# Reading a nanobody interface with a Marinobacter sulfurtransferase

The target is a rhodanese-related sulfurtransferase from Marinobacter.

Target sequence: MEQVITKKVQPEQVHERVAAGAVLVDVREHDYYSRFHLPEAINISVRAINLQAPDVLTDRDQEIICYCNGGTRGPRAAKALMELGYRNVAVLDGGLRRSMSMFEGQ

Starting nanobody, numbered sequentially along its chain: QVQLQESGGGLVQAGGSLRLSCAASGQITSNYAIGWFRQAPGKEREFVALILLRDGSTYYADSVQGRFTISRDNAETTVYLQMNSLKPEDTAVYYCAAVDLRKPTLRNLFSYWGQGTQVTVSS

Predicted complex (target, then binder):
Amino acid sequence: MEQVITKKVQPEQVHERVAAGAVLVDVREHDYYSRFHLPEAINISVRAINLQAPDVLTDRDQEIICYCNGGTRGPRAAKALMELGYRNVAVLDGGLRRSMSMFEGQ
Amino acid sequence: QVQLQESGGGLVQAGGSLRLSCAASGQITSNYAIGWFRQAPGKEREFVALILLRDGSTYYADSVQGRFTISRDNAETTVYLQMNSLKPEDTAVYYCAAVDLRKPTLRNLFSYWGQGTQVTVSS
Repeated sequence: MEQVITKKVQPEQVHERVAAGAVLVDVREHDYYSRFHLPEAINISVRAINLQAPDVLTDRDQEIICYCNGGTRGPRAAKALMELGYRNVAVLDGGLRRSMSMFEGQ
Repeated sequence: QVQLQESGGGLVQAGGSLRLSCAASGQITSNYAIGWFRQAPGKEREFVALILLRDGSTYYADSVQGRFTISRDNAETTVYLQMNSLKPEDTAVYYCAAVDLRKPTLRNLFSYWGQGTQVTVSS
């Protein structure tokens, strides 16, 4: 069995990556996403990756940054995307919970 | 503009309880979320709890789930954090923070922060 090493993006890097063209993907279920999600994120639940990702994420080379609350769904979604042929997939380290704590210097 | 003032911190023995209050003033609407964060000396600030003002939905960090409860009053101007079964590891400065969910940014998800209130849990 081949181990998949998932690239991690730190919360502090996300703004620059998205400004450079990365797509931020919230992989939680839609009802969680609709209540609260990171700015600019789209929603493709981990269970819907195989069905929905090809229609939504049309560029196989675009950087994709997946996140969940902080658990295992981000890495699972990243693995599923890589198996579909997406070549530049990362996971947000610490998920939504860690990003919520992020604080620009005052 | 939104201003936040925390209160209710103090010294408590392990196993005890405290209730923190966050008084919000200014242009707070139902599109806001208000949360509690904490920072222990030498550690990163961490998320504790969040309440969405539109429907009252709540979210908790794993470390406080089942022990802490976030709630709000009927006027939606004060948010509370009830902290039960306190442990020495809960010792930190607790901050209230707010965000307009229609205007969040990736640099600073929460735009407004209080001054903090110290909670110390003795063994």

Every structure and binding outcome here comes from computation rather than measurement.

## The binder's CDR2 and CDR3 loops

Q: Would Ser57→Trp in CDR2 leave the binder binding any differently from the starting sequence?

A: Yes, far more strongly, by prediction. Serine only grazes the target's Arg35, whereas tryptophan lies against both Arg35 and Tyr32, its broad ring plausibly covering surface that serine cannot reach. Nearby, binder Asp55 gains a salt bridge to target Arg35, and binder Tyr59 a hydrogen bond to target Asn69. This design becomes the parent sequence.

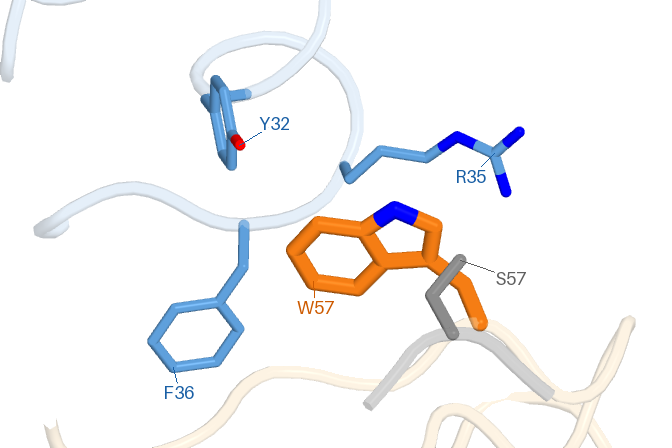
Ser57→Trp beside target Tyr32, Arg35 and Phe36, with the old side chain gray, the new one orange and target residues blue. Dashes in these pictures mark polar contacts in a single prediction; the description keeps to bonds found in a majority of the models.

Q: Is predicted binding gained or reduced with Arg102→Pro + Asn108→Phe in CDR3?

A: Gained. Neither residue at binder position 102 holds a steady contact. At 108, a hydrogen bond to the backbone of target Glu104 gives way to a ring resting on target Met102, Phe103 and Glu104. That packing may help, but so might proline stiffening the loop, and the two cannot be separated. Both mutations join the parent sequence.

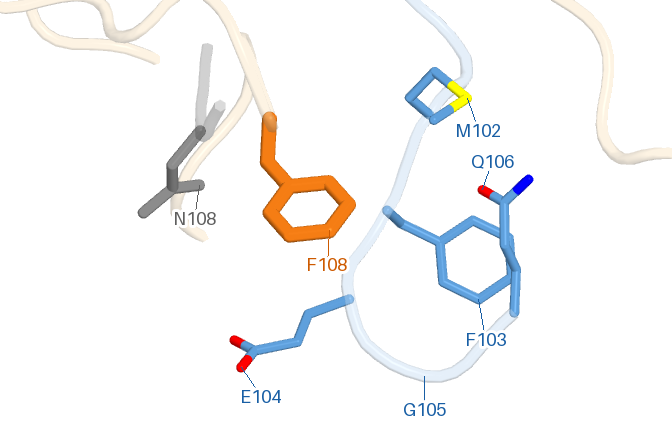
Asn108→Phe near target Met102, Phe103 and Glu104.

Q: If the Trp57→Ser + Pro102→Arg variant were made, would it lose grip on the target?

A: Yes, its predicted grip would loosen greatly, with no reliable bound arrangement found. These reversions remove the ring that covers target Tyr32 and Arg35, along with a proline that has no steady contact. Lost packing is the more visible suspect, though this design alone cannot assign blame.

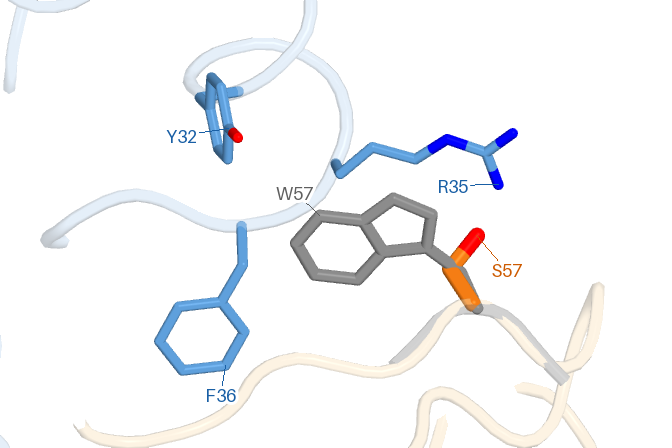
Trp57→Ser, overlaid on the parent pose, near target Tyr32, Arg35 and Phe36.

Q: Is modelled binding diminished in the CDR3 variant Arg107→Lys + Phe108→Met?

A: Yes, diminished. Lysine still touches target His15 and now meets Glu104, but lacks arginine's hydrogen bond to His15. Methionine only brushes the target's Met102, Phe103 and Glu104, where the flat ring sat snugly. Either loss could matter, and the parent sequence stays.

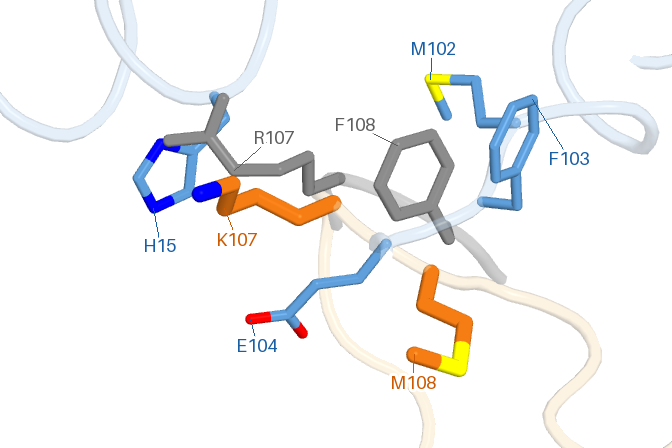
Arg107→Lys + Phe108→Met with target His15, Met102, Phe103 and Glu104.

## CDR3 near the target's His15 and Pro39

Q: Does Leu106→Phe make this nanobody a weaker binder of the target?

A: No, predicted binding is about unchanged. Leucine sits against target Val14, His15 and Val18. Phenylalanine instead rests on target Leu38 and Pro39, with a backbone hydrogen bond involving His15. One nonpolar patch seems to be traded for another, and the parent sequence keeps leucine.

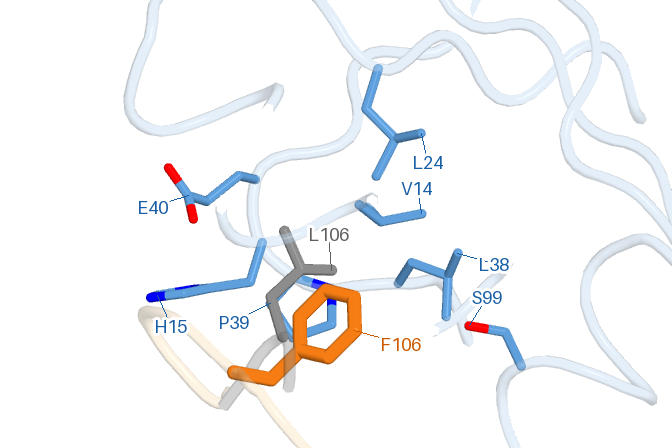
Leu106→Phe among target Val14, His15, Leu38 and Pro39.

Q: Would Leu106→Lys be considered an affinity-maturing mutation?

A: No, it erodes predicted affinity. Lysine leaves the target's Val14, His15 and Val18 and lies against Glu40, without a salt bridge. Its charged tip probably suits the greasy patch poorly, so leucine stays.

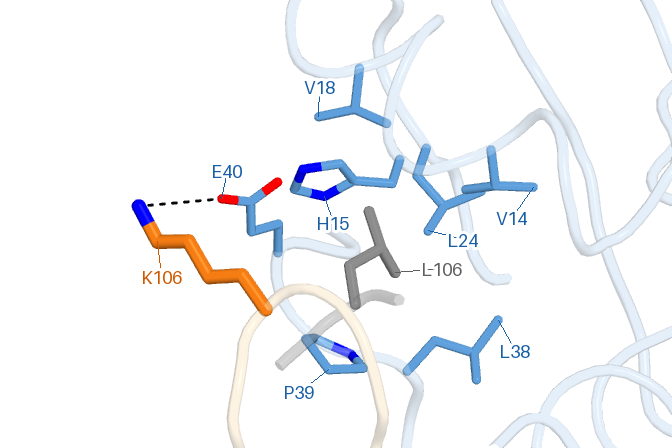
Leu106→Lys near target Val14, His15, Val18 and Glu40.

Q: Would Pro104→Ala leave the binder binding any differently from the parent sequence?

A: Yes, it is predicted to bind more strongly. Proline presses on target Pro39, which alanine hardly reaches, so direct contact does not explain the gain. Binder Leu106 picks up target Leu24, suggesting that a less constrained loop may settle better. Ala104 enters the parent sequence.

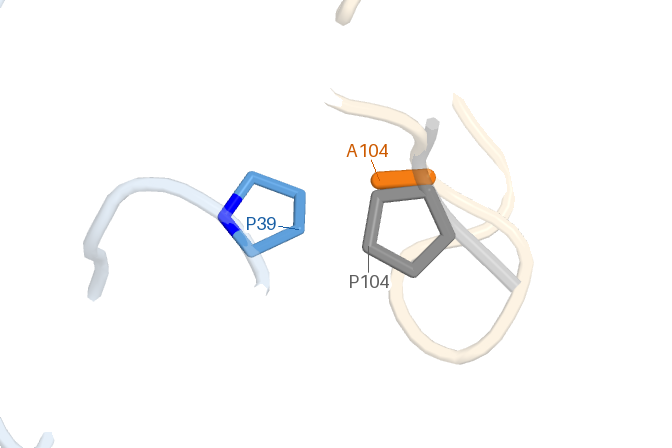
Pro104→Ala beside target Pro39.

## Around the target's Arg35, Phe36 and Met100

Q: Is computed binding gained or reduced with Tyr59→Arg in CDR2 + Leu109→Arg in CDR3?

A: Sharply reduced, and no dependable complex emerges. In the parent sequence, Tyr59 hydrogen-bonds to target Asn69 and Arg97 and touches Met100, while Leu109 nestles among target Phe36, Leu38, Pro39 and Met100. One new positive charge would face an arginine and the other a nonpolar cluster. Either could be responsible, and neither is kept.

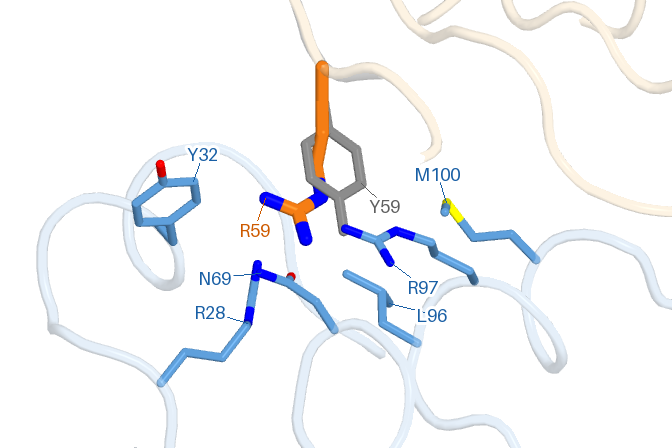
Tyr59→Arg, overlaid on the parent pose, near target Asn69, Arg97 and Met100.

Q: If the CDR2 variant Asp55→Gly were made, would it lose grip on the target?

A: Yes, its grip is expected to loosen greatly. Aspartate forms a salt bridge with target Arg35, while glycine makes no lasting contact. As the only mutation, it suggests that this charge pair matters, although glycine may also slacken the loop. Asp55 stays.

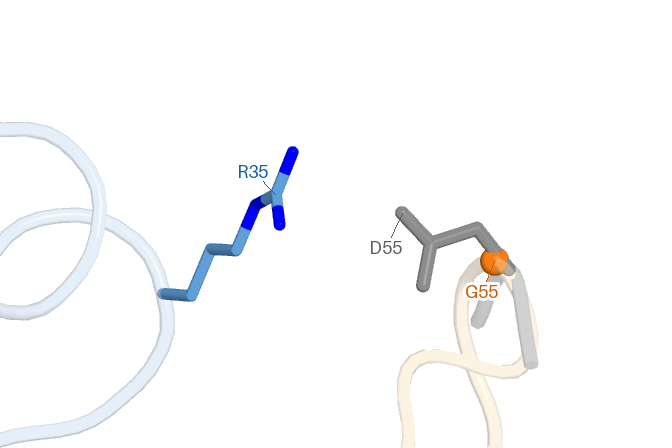
Asp55→Gly beside target Arg35.

Q: Is predicted binding diminished with Leu52→Thr in CDR2 + Arg107→Tyr in CDR3?

A: Yes, greatly diminished. The shorter, more polar threonine scarcely meets target Arg35, which leucine leans on. Tyrosine keeps contact with target His15 but loses the hydrogen bond. Both designs that replace binder Arg107 fare worse, yet each carries a second mutation, so its own share is uncertain. The parent sequence stands.

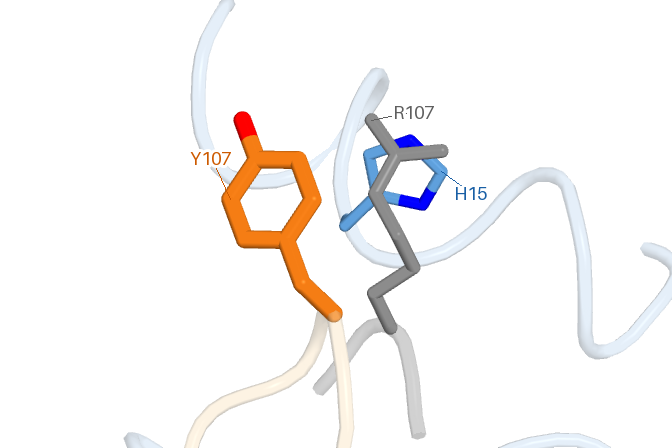
Arg107→Tyr beside target His15.

Q: Does Leu50→Ile in CDR2 make this nanobody a weaker binder?

A: No, modelled binding is essentially unchanged. Both isomers lie against target Phe36, which apparently accepts either branching pattern in a nonpolar side chain of this size. Leucine is retained.

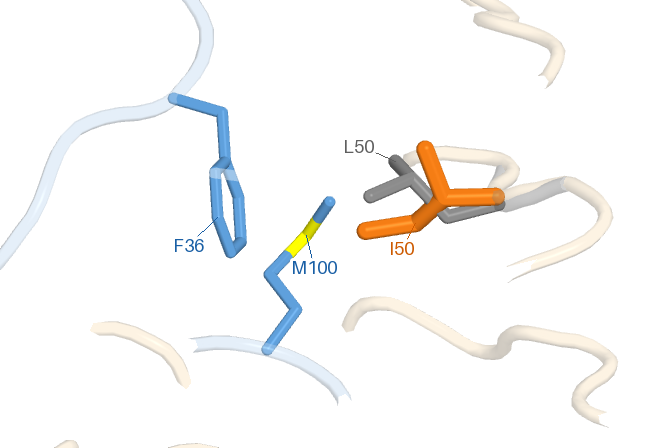
Leu50→Ile near target Phe36 and Met100.

Q: Would Leu109→Ala + Phe110→Pro in CDR3 be considered an affinity-maturing change?

A: No, it severely erodes predicted affinity, leaving no credible binding pose. Both original side chains cover target Phe36 and Met100, and Leu109 also reaches target Leu38 and Pro39. Shrinking them probably hollows out this hydrophobic core, and proline may distort the backbone too. The pair is dropped.

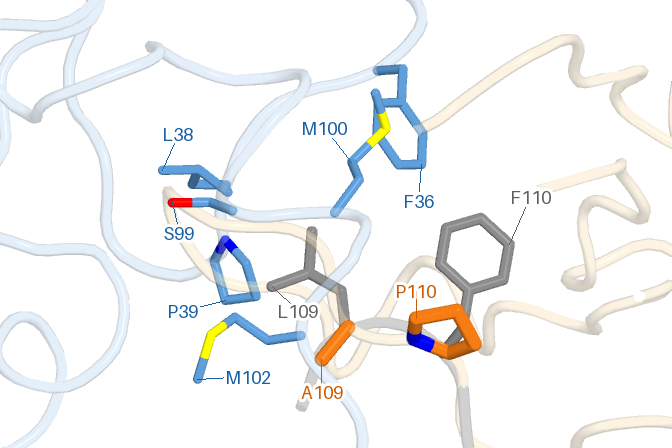
Leu109→Ala + Phe110→Pro, overlaid on the parent pose, near target Phe36, Leu38, Pro39 and Met100.

## Nonpolar and charged side chains in the binding loops

Q: Would Leu106→Ile in CDR3 leave the binder binding any differently from the parent sequence?

A: No, essentially no differently, by prediction. Isoleucine keeps target Val14, His15, Val18 and Pro39, exchanging Leu24 for Glu40. Taken with phenylalanine and lysine, this suggests that nonpolar character counts for more here than exact shape. Leucine remains.

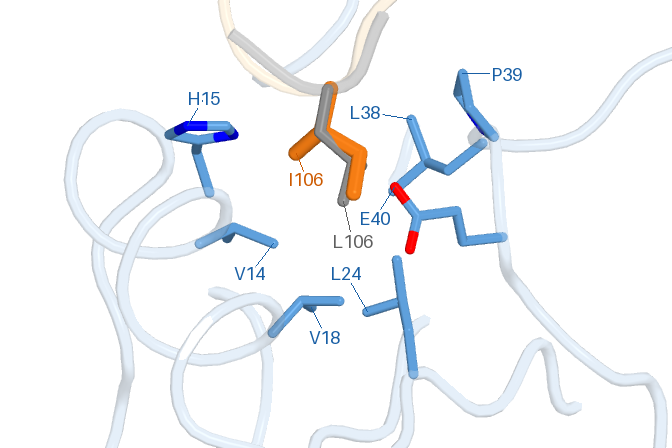
Leu106→Ile among target Val14, His15, Val18, Leu24, Pro39 and Glu40.

Q: Is predicted binding gained or reduced with Phe110→Gln in CDR3?

A: Reduced by a wide margin. The ring sits on target Phe36 and Met100, whereas polar glutamine finds no stable partner. Binder Arg45 and Phe108 also lose target Phe103, so the ring may help seat the surrounding interface. Phe110 is kept.

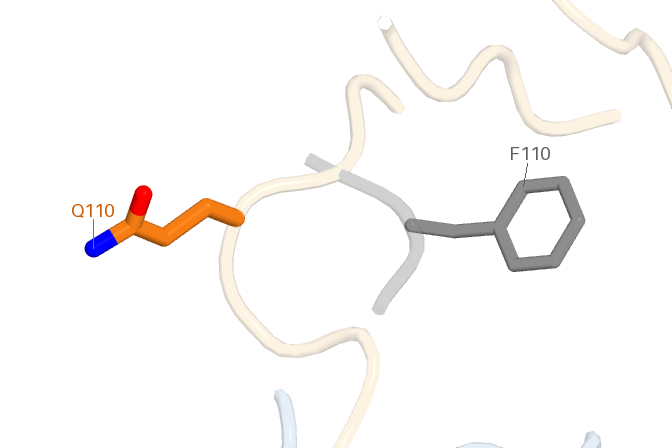
Phe110→Gln, with the parent binder overlaid on the new pose and no target residue close enough to draw.

Q: If the CDR2 variant Asp55→Thr were made, would it lose grip on the target?

A: Yes, its modelled grip would loosen drastically, with no convincing docked arrangement. Threonine is polar but neutral and cannot replace the salt bridge to target Arg35. Since glycine also fares badly, missing charge is a likelier shared cause than extra flexibility. Aspartate stays.

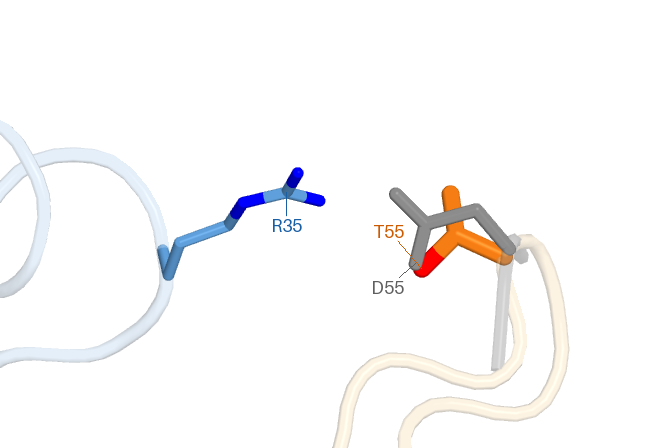
Asp55→Thr, overlaid on the parent pose, beside target Arg35.

Q: Is computed binding diminished with Trp57→Ser alone in CDR2?

A: Yes, greatly diminished. Serine gives up target Tyr32 and only skims Arg35, while binder Tyr59 loses its hold on target Asn69. This isolates one half of the earlier double reversion and shows that the tryptophan still matters after the CDR3 mutations. It remains in the parent sequence.

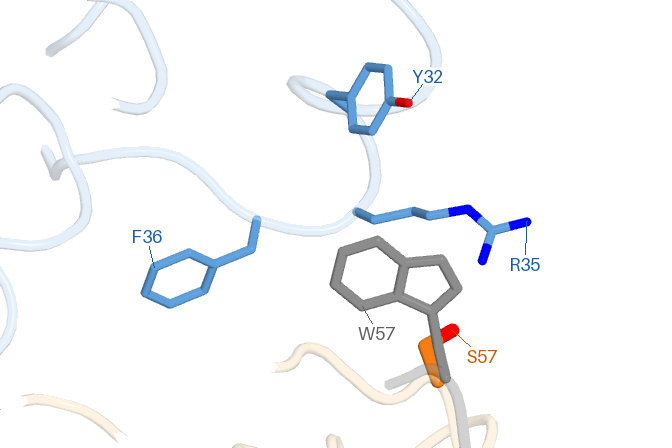
Trp57→Ser near target Tyr32, Arg35 and Phe36.

Q: Does Asp55→His in CDR2 + Leu109→Glu in CDR3 make this nanobody a weaker binder?

A: Yes, far weaker in the prediction, which yields no trustworthy pose. Histidine removes the negative charge facing target Arg35, and glutamate would put one among target Phe36, Leu38, Pro39 and Met100. The other Asp55 mutations suggest that the first change could suffice, so glutamate's share is unknown. Neither is kept.

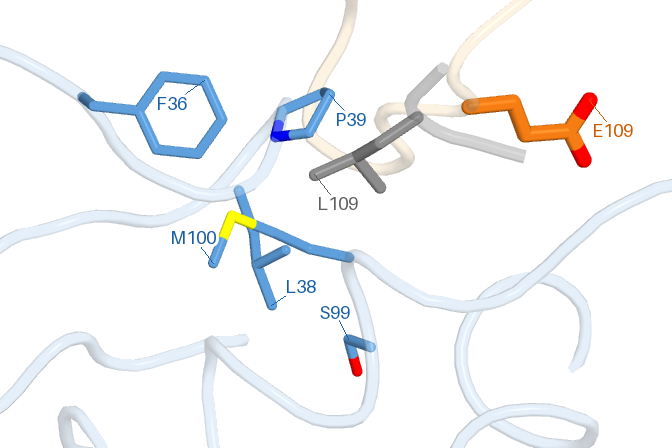
Leu109→Glu, overlaid on the parent pose, near target Phe36, Leu38, Pro39 and Met100.

Q: Would Phe110→Val in CDR3 be considered an affinity-maturing mutation?

A: No, predicted affinity falls steeply, and the binder cannot be placed with confidence. Valine is nonpolar but probably too short to span target Phe36 and Met100. Together with glutamine, it suggests that this position needs bulk as well as hydrophobicity. Phenylalanine stays.

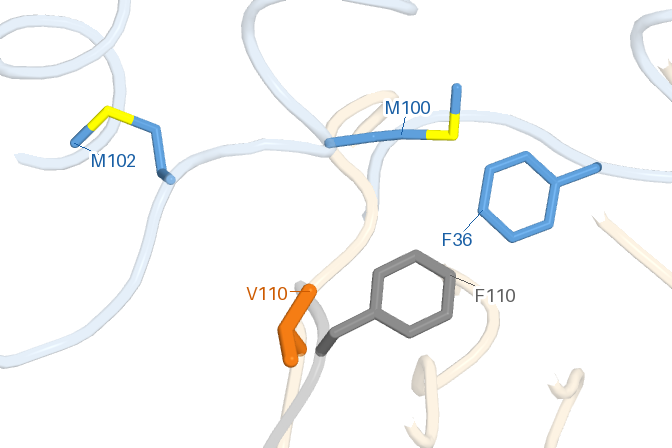
Phe110→Val, overlaid on the parent pose, near target Phe36, Met100 and Met102.

Q: Would Leu101→Arg in CDR3 leave the binder binding any differently from the parent sequence?

A: Yes, far more weakly by prediction, with no well-defined complex. Leucine rests on target Phe36. Arginine would bring a long, charged side chain to that nonpolar contact, close to the target's own Arg35, which plausibly explains the loss. Leucine is retained.

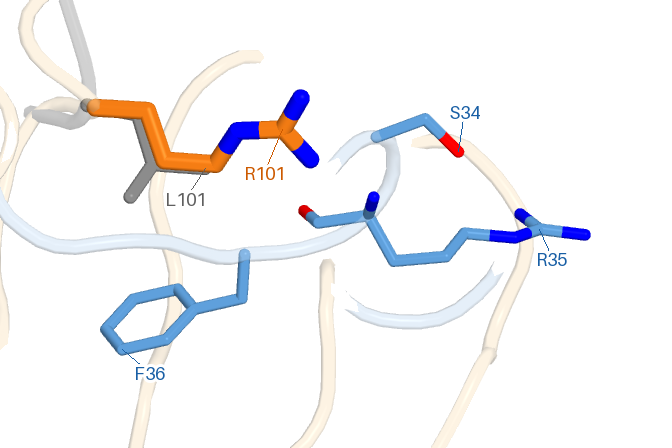
Leu101→Arg, overlaid on the parent pose, near target Ser34, Arg35 and Phe36.

## The whole interface

The best design carries Ser57→Trp + Arg102→Pro + Pro104→Ala + Asn108→Phe. It is predicted to bind far better than the starting nanobody, through a confidently modelled interface.

Final sequence: QVQLQESGGGLVQAGGSLRLSCAASGQITSNYAIGWFRQAPGKEREFVALILLRDGWTYYADSVQGRFTISRDNAETTVYLQMNSLKPEDTAVYYCAAVDLPKATLRFLFSYWGQGTQVTVSS

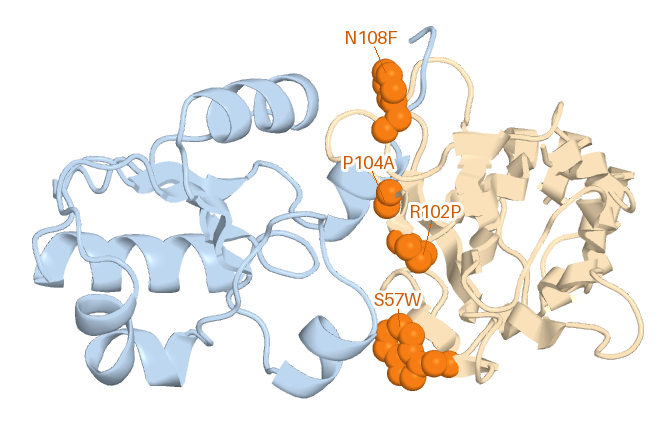
The final complex, with the target pale blue, the binder pale orange and side chains that differ from the start as orange spheres.

The predictions favor a binder that surrounds the target's Arg35, with a negative charge at position 55 and a broad aromatic ring at 57 that also covers target Tyr32. They also favor nonpolar cover for target Phe36 and Met100: Phe110 and Leu101 have support from single mutations, position 50 accepts leucine or isoleucine, and Leu109 looks important, though it is only changed in pairs.

Near target His15 and Pro39, binder position 106 accepts leucine, isoleucine or phenylalanine, and alanine is preferred to proline at 104. Binder Leu52, Tyr59, Pro102, Arg107 and Phe108 are worth keeping, although none is tested alone. Framework contacts, such as binder Phe47 on target Arg97 and Met100, remain untested.

The models argue against removing the charge at binder position 55, putting a small residue at 57 or a small or polar one at 110, and placing charged side chains against the target's nonpolar patches.